The target is a bacterial N(4)-acetylcytidine amidohydrolase with this sequence: MSQSEITFFQRFEADILLGKKTITIRDESEKDYVPNSVVQVSTYEEGRWFCELKIQSVNAIKFSELSDFHATQENMTLSELKDIIQDIYPNIEKLYVISYEFIG

The starting binder is an antibody Fv with these variable domains: VH: EVQLVESGGGLVQPGGSLRLSCAASGFTFRRNFMNWVRQAPGKGLEWVGEIEPRVMGLTTHYAESVKGRFTISRDDSKNSLYLQMNSLKTEDTAVYYCARLELIKENHKLKMLGFDPWGQGTTVTVSS VL: DIVMTQTPLSLSVTPGQPASISCKSSQSLVNGYGNTQLNWVLQKPGQSPQRLIYEASSRASGVPDRFSGSGSGTDFTLKISRVEAEDVGVYYCMQSLELYTFGQGTKLEIK

The predicted pose of the binder on its target:
């Protein structure tokens, strides 16, 4: 099934619209985005649509390969990011970095 | 057993301060939206404020009647929710409840199941 | 702000008879997922509030089948098919679309 929708926590909406947050980190259940496709974006909390993004790439990384780049995208320290990812995805080892561009 | 227990209520004069605590057990506290709701003597329920989980930014929201005077915080390591009340007024006299917004994820979509559990409440009396 | 209006504010019912409580919101309570953010809460005498209904019509765990919620967009109803003595208390509707707002409450008594 094609991935044409994506949700983000509401706290990220402003940074996405400003182009400051250009990646998201997901597990295997959300790895099937197609580069150059357009996705509809909604808040996770309420399902409220707020923009469209163009997918640029989807790349697997290991949890151990998370870096300051990923943490800066999430407006947190690397330690905080790792804690939050483990909270969302307990015992996760493999993640997917989805890169995108805000288009409207 | 899922449980919330409030404490810290008491008698305080107008203009004073008081800090309420809510101890949580039986669920993963750090993942939940937590709320304060109050009830003035003989009156209905009034929502006071909410704090979001850390993964959603620890954002707080307040009823207009308490904004600027009340501060909600949490300590996930202690499974505890707090309400700091400053510049208290007589109309703040109430029983204060903490409540968990229960959530489930269904078909990759968040569903909000309302407030459960509620604590037993702690009484705040603001009087000269 | 979303305004929640309950009617009646007081209701006296013979045991075994049905009861119906109305709740109206000043705007639709349907969120972006299509879920209706309307809740019913009961506060029995001397007790803390307890959840009854969420998403307009879903009974919380442990709530007897005689309680049912219904409604669309802005108009909601809580029904008790056969009132029992343990059902006395104050019933509140609460919207959870934009933060939280309670209705004024409906006091249910046995006559």
């Amino acid at each position: 099934m094609s991935q044409s929708e994506i949700t983000f926590f509401q706290r990220f909406e402003a940074d996405i619209l400003l182009g400051k947050k250009t990646i998201t980190i997901r597990d295997e259940s959300e790895k099937d985005y197609v580069p150059n496709s357009v996705v509809q974006v909604s808040t996770y909390e309420e399902g409220r649509w707020f923009c469209e993004l163009k997918i640029q790439s989807v790349n697997a990384i290991k949890f151990s390969e998370l870096s300051d780049f990923h943490a800066t995208q999430e407006n947190m320290t690397l330690s905080e990011l790792k804690d939050i990812i483990q909270d969302i995805y307990p015992n996760i080892e493999k993640l997917y970095v989805i890169s995108y561009e805000f288009i409207g | 057993e899922v449980q919330l227990v409030e404490s810290g209520g008491g008698l305080v004069q107008p203009g004073g301060s008081l800090r309420l605590s809510c101890a949580a057990s039986g669920f993963t506290f750090r993942r939940n939206f937590m709320n304060w709701v109050r009830q003035a003597p003989g009156k209905g329920l009034e929502w006071v404020g909410e704090i979001e989980p850390r993964v959603m930014g620890l954002t707080t929201h307040y009823a207009e009647s308490v904004k600027g005077r009340f501060t909600i915080s949490r300590d996930d390591s202690k499974n505890s929710l707090y309400l700091q009340m400053n510049s208290l007024k007589t109309e703040d006299t109430a029983v204060y409840y903490c409540a968990r917004l229960e959530l489930i994820k269904e078909n990759h979509k968040l569903k909000m199941l309302g407030f459960d559990p509620w604590g037993q409440g702690t009484t705040v009396t603001v009087s000269s | 702000d979303i305004v929640m209006t309950q009617t009646p504010l007081s209701l006296s019912v013979t045991p075994g008879q049905p009861a119906s409580i109305s709740c109206k919101s000043s705007q639709s309570l349907v969120n972006g997922y299509g879920n209706t953010q309307l809740n019913w809460v009961l506060q029995k005498p001397g007790q803390s509030p307890q959840r009854l209904i969420y998403e307009a019509s879903s009974r919380a765990s442990g709530v007897p089948d005689r309680f049912s919620g219904s409604g669309s967009g802005t108009d909601f109803t809580l029904k008790i098919s056969r009132v029992e003595a343990e059902d006395v208390g104050v019933y509140y509707c609460m919207q959870s679309l934009e933060l939280y707002t309670f209705g004024q409450g409906t006091k249910l008594e046995i006559k």

Residues are numbered sequentially along each chain, not by an antibody convention. The site combines acidic and hydrophobic surfaces. Heavy-chain Arg30 and Arg31 form salt bridges with target Asp87, and heavy-chain Arg54 forms one with target Glu80. Heavy-chain Val55 rests on target Phe9, Ile84 and Ile88. The target loop from Tyr44 to Gly47 meets heavy-chain Met56 and Leu110, along with light-chain Gly32 and Tyr33.

All structures and binding changes here are computed, using a prediction model and its interface score, rather than measured in the laboratory. Each step makes one replacement in the working design, the best design up to that point.

## Step 1: heavy-chain Val55Ile

The Val55Ile replacement in CDR-H2 has a neutral predicted effect. Like valine, isoleucine touches target Phe9 and Ile84 and hydrogen-bonds through its backbone to target Arg11. Contact with target Ile88 disappears, as does a close approach of like charges between heavy-chain Glu52 and target Glu45. The extra carbon seems to offer no net benefit, and valine stays.

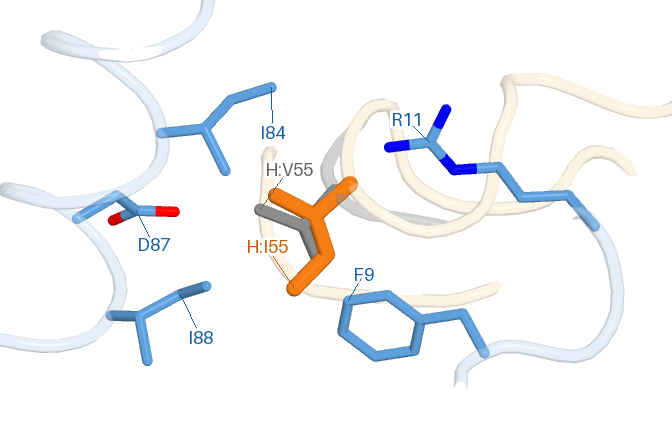
Heavy-chain Val55Ile, with the old side chain in gray, the new one in orange, and target Phe9, Arg11, Ile84, Asp87 and Ile88 in blue. In every panel, a dashed line is a polar contact in that particular model; some don't hold up in repeat predictions, and the text doesn't count them.

## Step 2: heavy-chain Arg30His

Arg30His, in CDR-H1, gives a much poorer predicted binder. Arginine lies against target Asp87 and forms a salt bridge with it. The variant cannot be placed reliably, so its contacts are unknown, but a shorter, mostly uncharged histidine is unlikely to sustain that pairing. Arginine is retained.

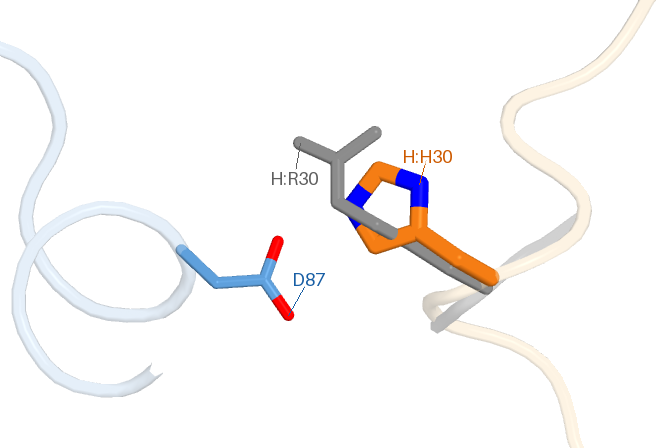
Heavy-chain Arg30His beside target Asp87, with the variant overlaid on the earlier design's pose.

## Step 3: light-chain Gly32His

The Gly32His variant in CDR-L1 is far inferior by the score. Glycine makes a backbone-to-backbone hydrogen bond with target Glu46, whereas histidine yields no dependable complex. Such a close approach of two main chains may leave little room for a side chain, and the replacement is dropped.

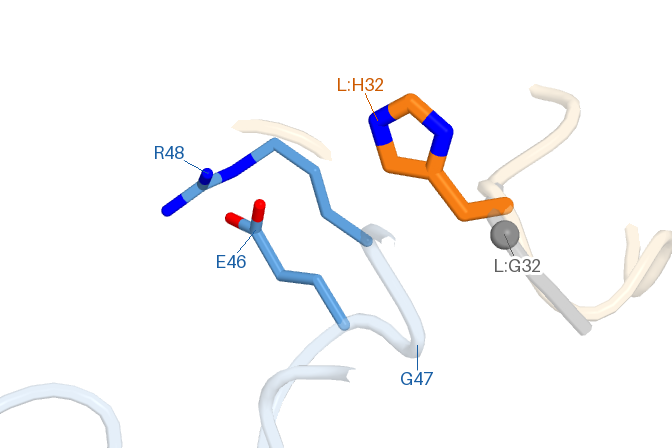
Light-chain Gly32His with target Glu46, Gly47 and Arg48.

## Step 4: light-chain Asn31Tyr

One position earlier in CDR-L1, Asn31Tyr has a strongly negative predicted effect. Asparagine only grazes target Glu46, and the variant's placement is uncertain, so the contacts do not explain the loss. A bulky ring might disturb the loop that presents light-chain Gly32 and Tyr33. Asparagine remains.

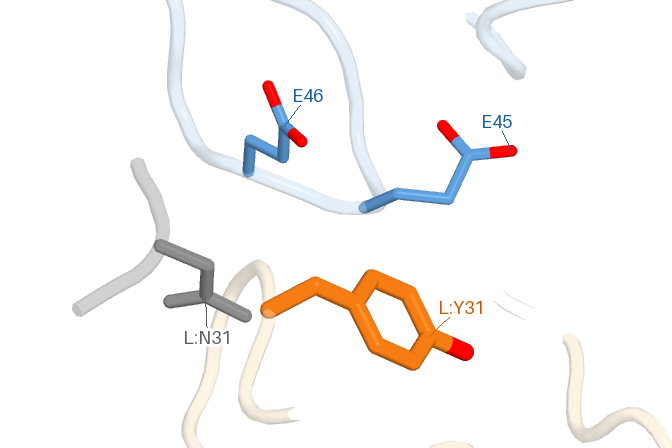
Light-chain Asn31Tyr near target Glu45 and Glu46.

## Step 5: light-chain Gly32Asn

Gly32Asn makes a poorer predicted binder. Asparagine hydrogen-bonds to the backbone of target Glu46 and adds packing against target Glu46 and Gly47, but glycine's bond between the two main chains is no longer seen. Together with the histidine result, this suggests that glycine's small size or backbone freedom matters more than added contact. The working design keeps it.

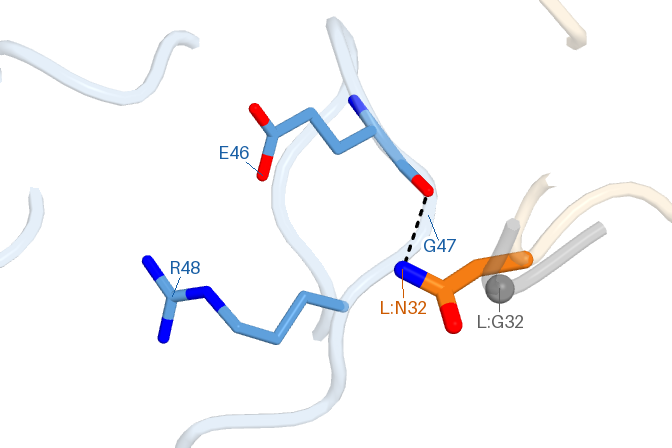
Light-chain Gly32Asn alongside target Glu46, Gly47 and Arg48.

## Step 6: heavy-chain Leu110Met

With Leu110Met in CDR-H3, the design is far superior by the score. Methionine preserves leucine's packing against target Tyr44 and Glu45 and adds a main-chain hydrogen bond to the backbone of that tyrosine. More of the loop engages too: heavy-chain Lys105 meets target Tyr44, while heavy-chain His108 touches target Glu30 and bonds through its backbone to target Thr7.

Heavy-chain Glu52 no longer sits close to target Glu45, although heavy-chain Arg30 and Val55 lose packing against target Asp87 and Ile84, respectively. A flexible, unbranched hydrophobic side chain plausibly lets CDR-H3 settle more closely onto the target. This variant becomes the working design.

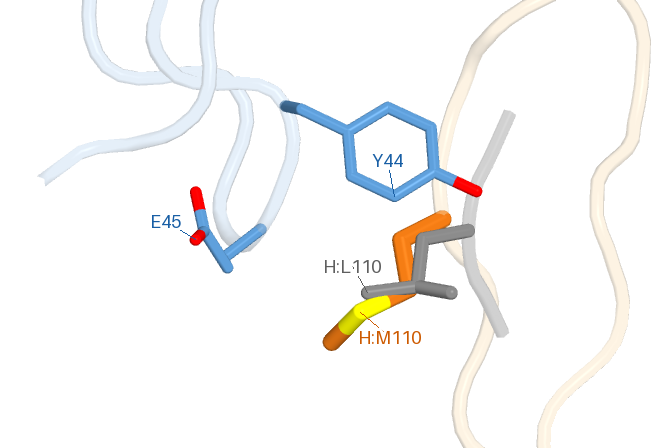
Heavy-chain Leu110Met with target Tyr44 and Glu45.

## Step 7: heavy-chain Val55Lys

The predicted effect of Val55Lys is large and negative. In the working design, valine lies against target Phe9, Asp87 and Ile88, with its backbone bonded to target Arg11. No trustworthy arrangement emerges for lysine. Since isoleucine is tolerated, the likely difficulty is a long, charged side chain on a largely hydrophobic patch, despite the nearby aspartate. Valine is kept.

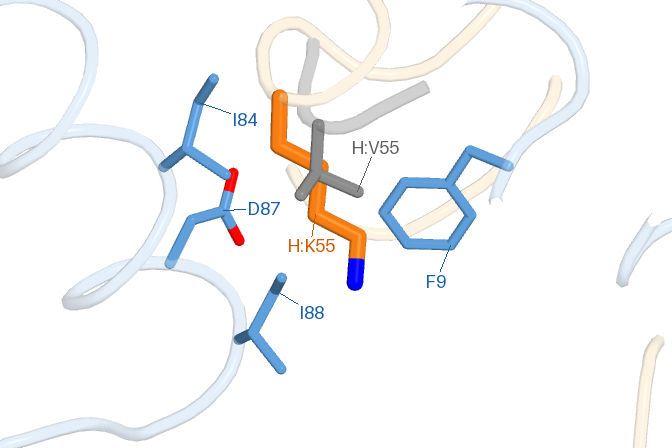
Heavy-chain Val55Lys, overlaid on the earlier design's pose, with target Phe9, Ile84, Asp87 and Ile88.

## Step 8: heavy-chain His108Lys

His108Lys, in CDR-H3, is far inferior by the score. Lysine trades histidine's contacts with target Thr7 and Glu30 for packing against target Ser29 and a hydrogen bond to its backbone. Heavy-chain Val55 regains target Ile84, but heavy-chain Met110 loses its backbone bond with target Tyr44. The replacement appears to unseat part of the loop and is not carried forward.

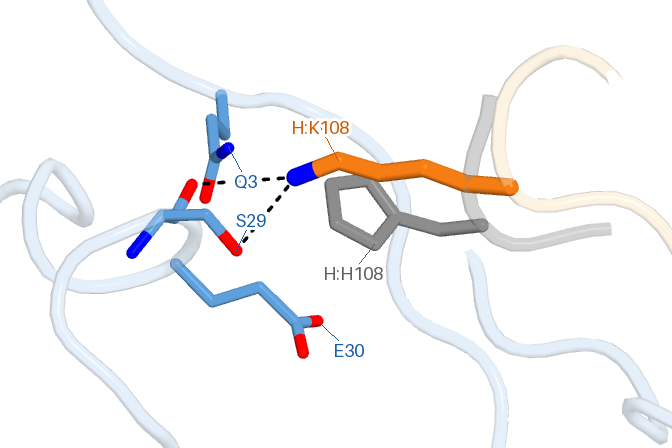
Heavy-chain His108Lys near target Gln3, Ser29 and Glu30.

## Step 9: light-chain Tyr33Gly

Tyr33Gly in CDR-L1 produces a much poorer predicted binder. Tyrosine hydrogen-bonds to the backbones of target Thr43 and Tyr44 and covers target Tyr44, Glu46 and Gly47. With glycine, the model cannot position the binder with confidence, probably because the side chain behind these interactions is gone. Tyrosine stays in place.

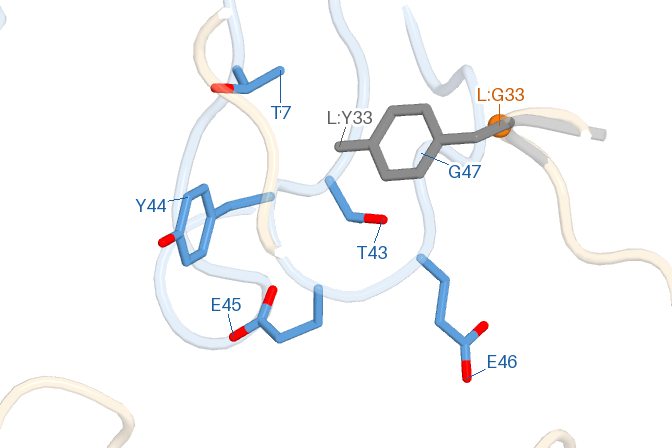
Light-chain Tyr33Gly with target Thr7 and Thr43 through Gly47.

## Step 10: heavy-chain Met110Asp

Met110Asp has a sharply negative predicted effect. Methionine rests on target Tyr44 and Glu45, whereas the aspartate variant has no well-defined binding geometry. Aspartate offers little hydrophobic surface and would bring a negative charge toward a glutamate, either of which could account for the loss. Methionine is retained.

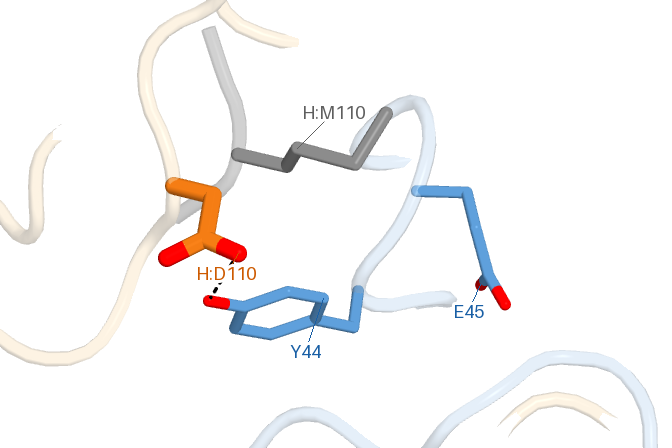
Heavy-chain Met110Asp beside target Tyr44 and Glu45.

## Step 11: light-chain Tyr33Leu

By the score, Tyr33Leu is far inferior to the working design. Leucine still touches target Glu46 and Gly47 and shares a backbone hydrogen bond with the glutamate, but tyrosine's interactions with target Thr43 and Tyr44 vanish. A new bond from the backbone of heavy-chain Arg54 to target Arg11 does not compensate. Hydrophobicity alone seems insufficient at this position, and leucine is set aside.

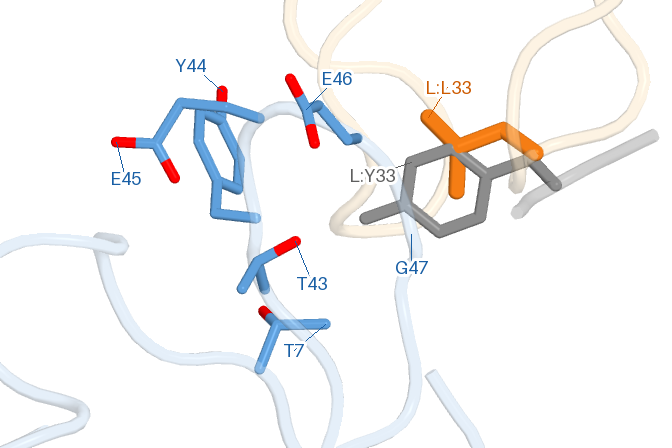
Light-chain Tyr33Leu with target Thr7 and the stretch from Thr43 to Gly47.

## Step 12: heavy-chain His108Gly

The His108Gly variant is a far poorer predicted binder. Glycine loses the contacts with target Thr7 and Glu30 and merely brushes target Tyr44. That tyrosine also loses its packing with heavy-chain Lys105 and its backbone bond with heavy-chain Met110.

Elsewhere, heavy-chain Arg30 and Arg54 gain packing against target Asp87 and Ile84, respectively, and heavy-chain Arg31 regains its salt bridge to the aspartate. As with lysine, gains outside CDR-H3 apparently cannot offset a loosened loop. Histidine remains.

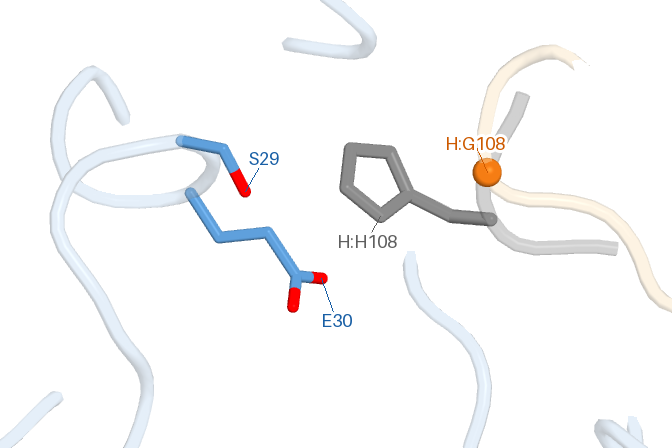
Heavy-chain His108Gly near target Ser29 and Glu30.

## Step 13: heavy-chain Met110Tyr

For Met110Tyr, the predicted effect is strongly negative. The modelled complex is too uncertain to show whether methionine's contacts with target Tyr44 and Glu45 survive. A rigid ring may be too bulky to let the backbones meet. Leucine, aspartate and tyrosine all fall short, suggesting a need for a slender, nonpolar side chain, and methionine stays.

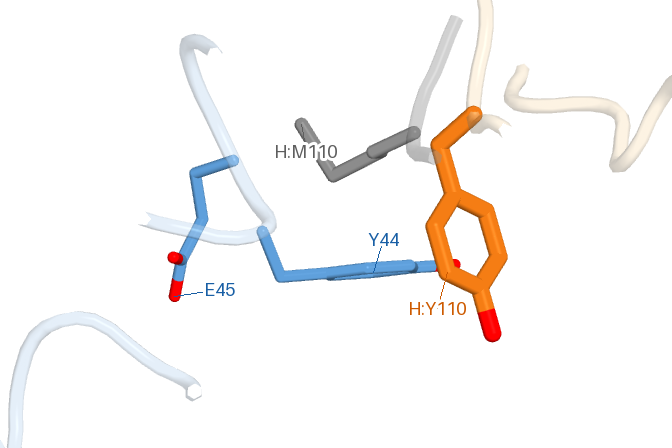
Heavy-chain Met110Tyr with target Tyr44 and Glu45, superimposed on the earlier design's pose.

## Step 14: light-chain Tyr33Trp

Tyr33Trp gives a better predicted binder. Tryptophan keeps the hydrogen bond to the backbone of target Tyr44 and the packing against target Glu46 and Gly47. It gives up the bond to target Thr43 and the packing against target Tyr44, but reaches target Thr7 and Ser42. Meanwhile, heavy-chain Asn107 bonds to the backbone of target Met1, and heavy-chain His108 and Lys109 lie against that residue.

Unlike glycine and leucine, tyrosine and tryptophan both combine an aromatic face with a side-chain hydrogen-bond donor, and the larger ring probably covers this surface better. Tryptophan enters the working design.

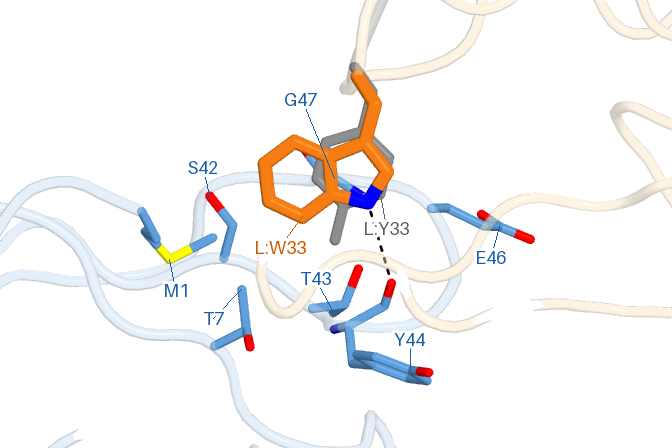
Light-chain Tyr33Trp among target Met1, Thr7, Ser42, Thr43, Tyr44, Glu46 and Gly47.

## Step 15: light-chain Leu97Asp

Leu97Asp, in CDR-L3, is about equivalent by the score. Both residues make only glancing contact with target Glu46. The position is presumably peripheral enough to tolerate even a negative charge. With no gain, leucine is kept.

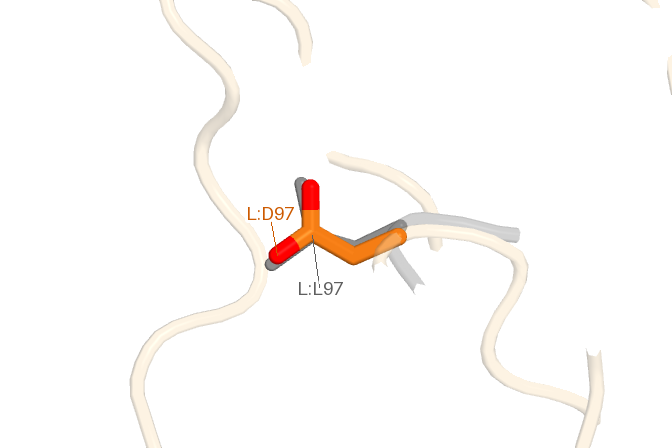
Light-chain Leu97Asp, with no target residue close enough to be drawn.

## Step 16: heavy-chain Leu103Thr

The predicted effect of Leu103Thr in CDR-H3 is positive. Neither residue touches the target consistently, so contacts offer no explanation. A smaller, more polar side chain might favor the loop's bound shape, but that is conjecture. Threonine is carried forward.

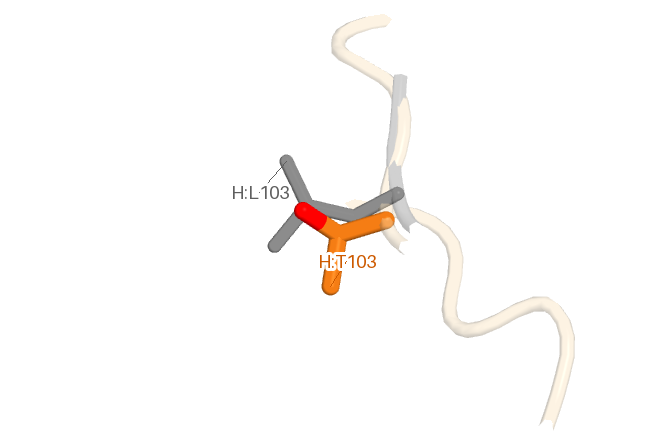
Heavy-chain Leu103Thr, with no target residue near enough to appear.

## Step 17: heavy-chain His108Arg

His108Arg is inferior by the score. Arginine maintains packing against target Glu30 and adds a salt bridge to it, while light-chain Trp33 gains packing against target Tyr44. However, histidine's contact with target Met1 and its backbone bond to target Thr7 are lost. Lysine and glycine also lose that bond, which suggests that the seating of the loop outweighs an added charge pair. Histidine is retained.

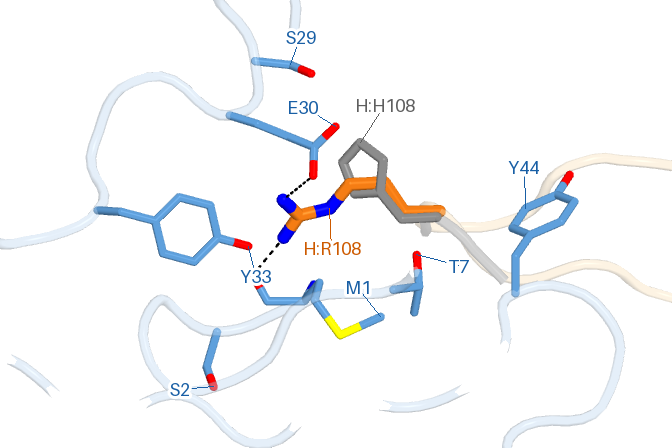
Heavy-chain His108Arg with nearby target residues, including Met1, Thr7, Ser29, Glu30 and Tyr44.

## The resulting design

The best design in the series carries heavy-chain Leu103Thr and Leu110Met with light-chain Tyr33Trp. It is a far better predicted binder than the start, and its interface is modelled with confidence.

Its sequence is: VH: EVQLVESGGGLVQPGGSLRLSCAASGFTFRRNFMNWVRQAPGKGLEWVGEIEPRVMGLTTHYAESVKGRFTISRDDSKNSLYLQMNSLKTEDTAVYYCARLETIKENHKMKMLGFDPWGQGTTVTVSS VL: DIVMTQTPLSLSVTPGQPASISCKSSQSLVNGWGNTQLNWVLQKPGQSPQRLIYEASSRASGVPDRFSGSGSGTDFTLKISRVEAEDVGVYYCMQSLELYTFGQGTKLEIK

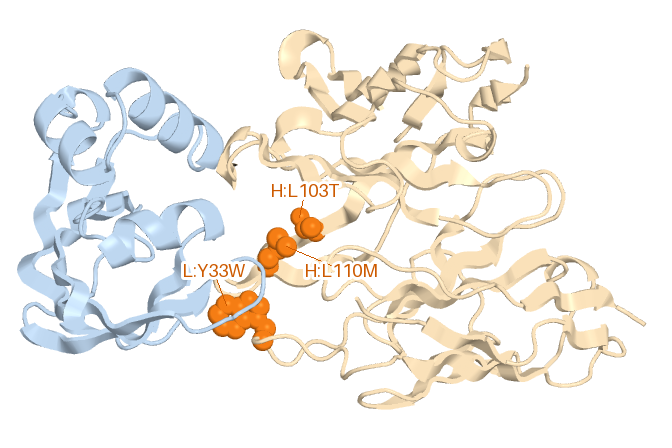
The whole final complex, with the target in pale blue, the binder in pale orange, and side chains that differ from the start as orange spheres.

## What the predictions favor

The predictions favor a binder that grips the backbone of the target's Tyr44 to Gly47 loop with both chains. Heavy-chain position 110 does best with flexible, hydrophobic methionine. Light-chain position 33 calls for a large aromatic hydrogen-bond donor, with tryptophan ahead of tyrosine, and position 32 beside it does best as glycine. Histidine at heavy-chain position 108 extends the interface to target Met1, Thr7 and Glu30.

Across the site, the favored residues are a compact hydrophobic valine or isoleucine at heavy-chain position 55, against target Phe9, and arginine at heavy-chain position 30, paired with target Asp87. Threonine is preferred to leucine at heavy-chain position 103, apparently for indirect reasons.

The replacements to avoid, by these predictions, add bulk at light-chain positions 31 or 32, remove the ring at light-chain position 33, or put a branched, acidic or aromatic residue at heavy-chain position 110. Although the site is acidic, added positive charge at heavy-chain positions 55 and 108 lowers predicted binding. At those positions, close fit and preserved backbone hydrogen bonds appear to count for more than charge.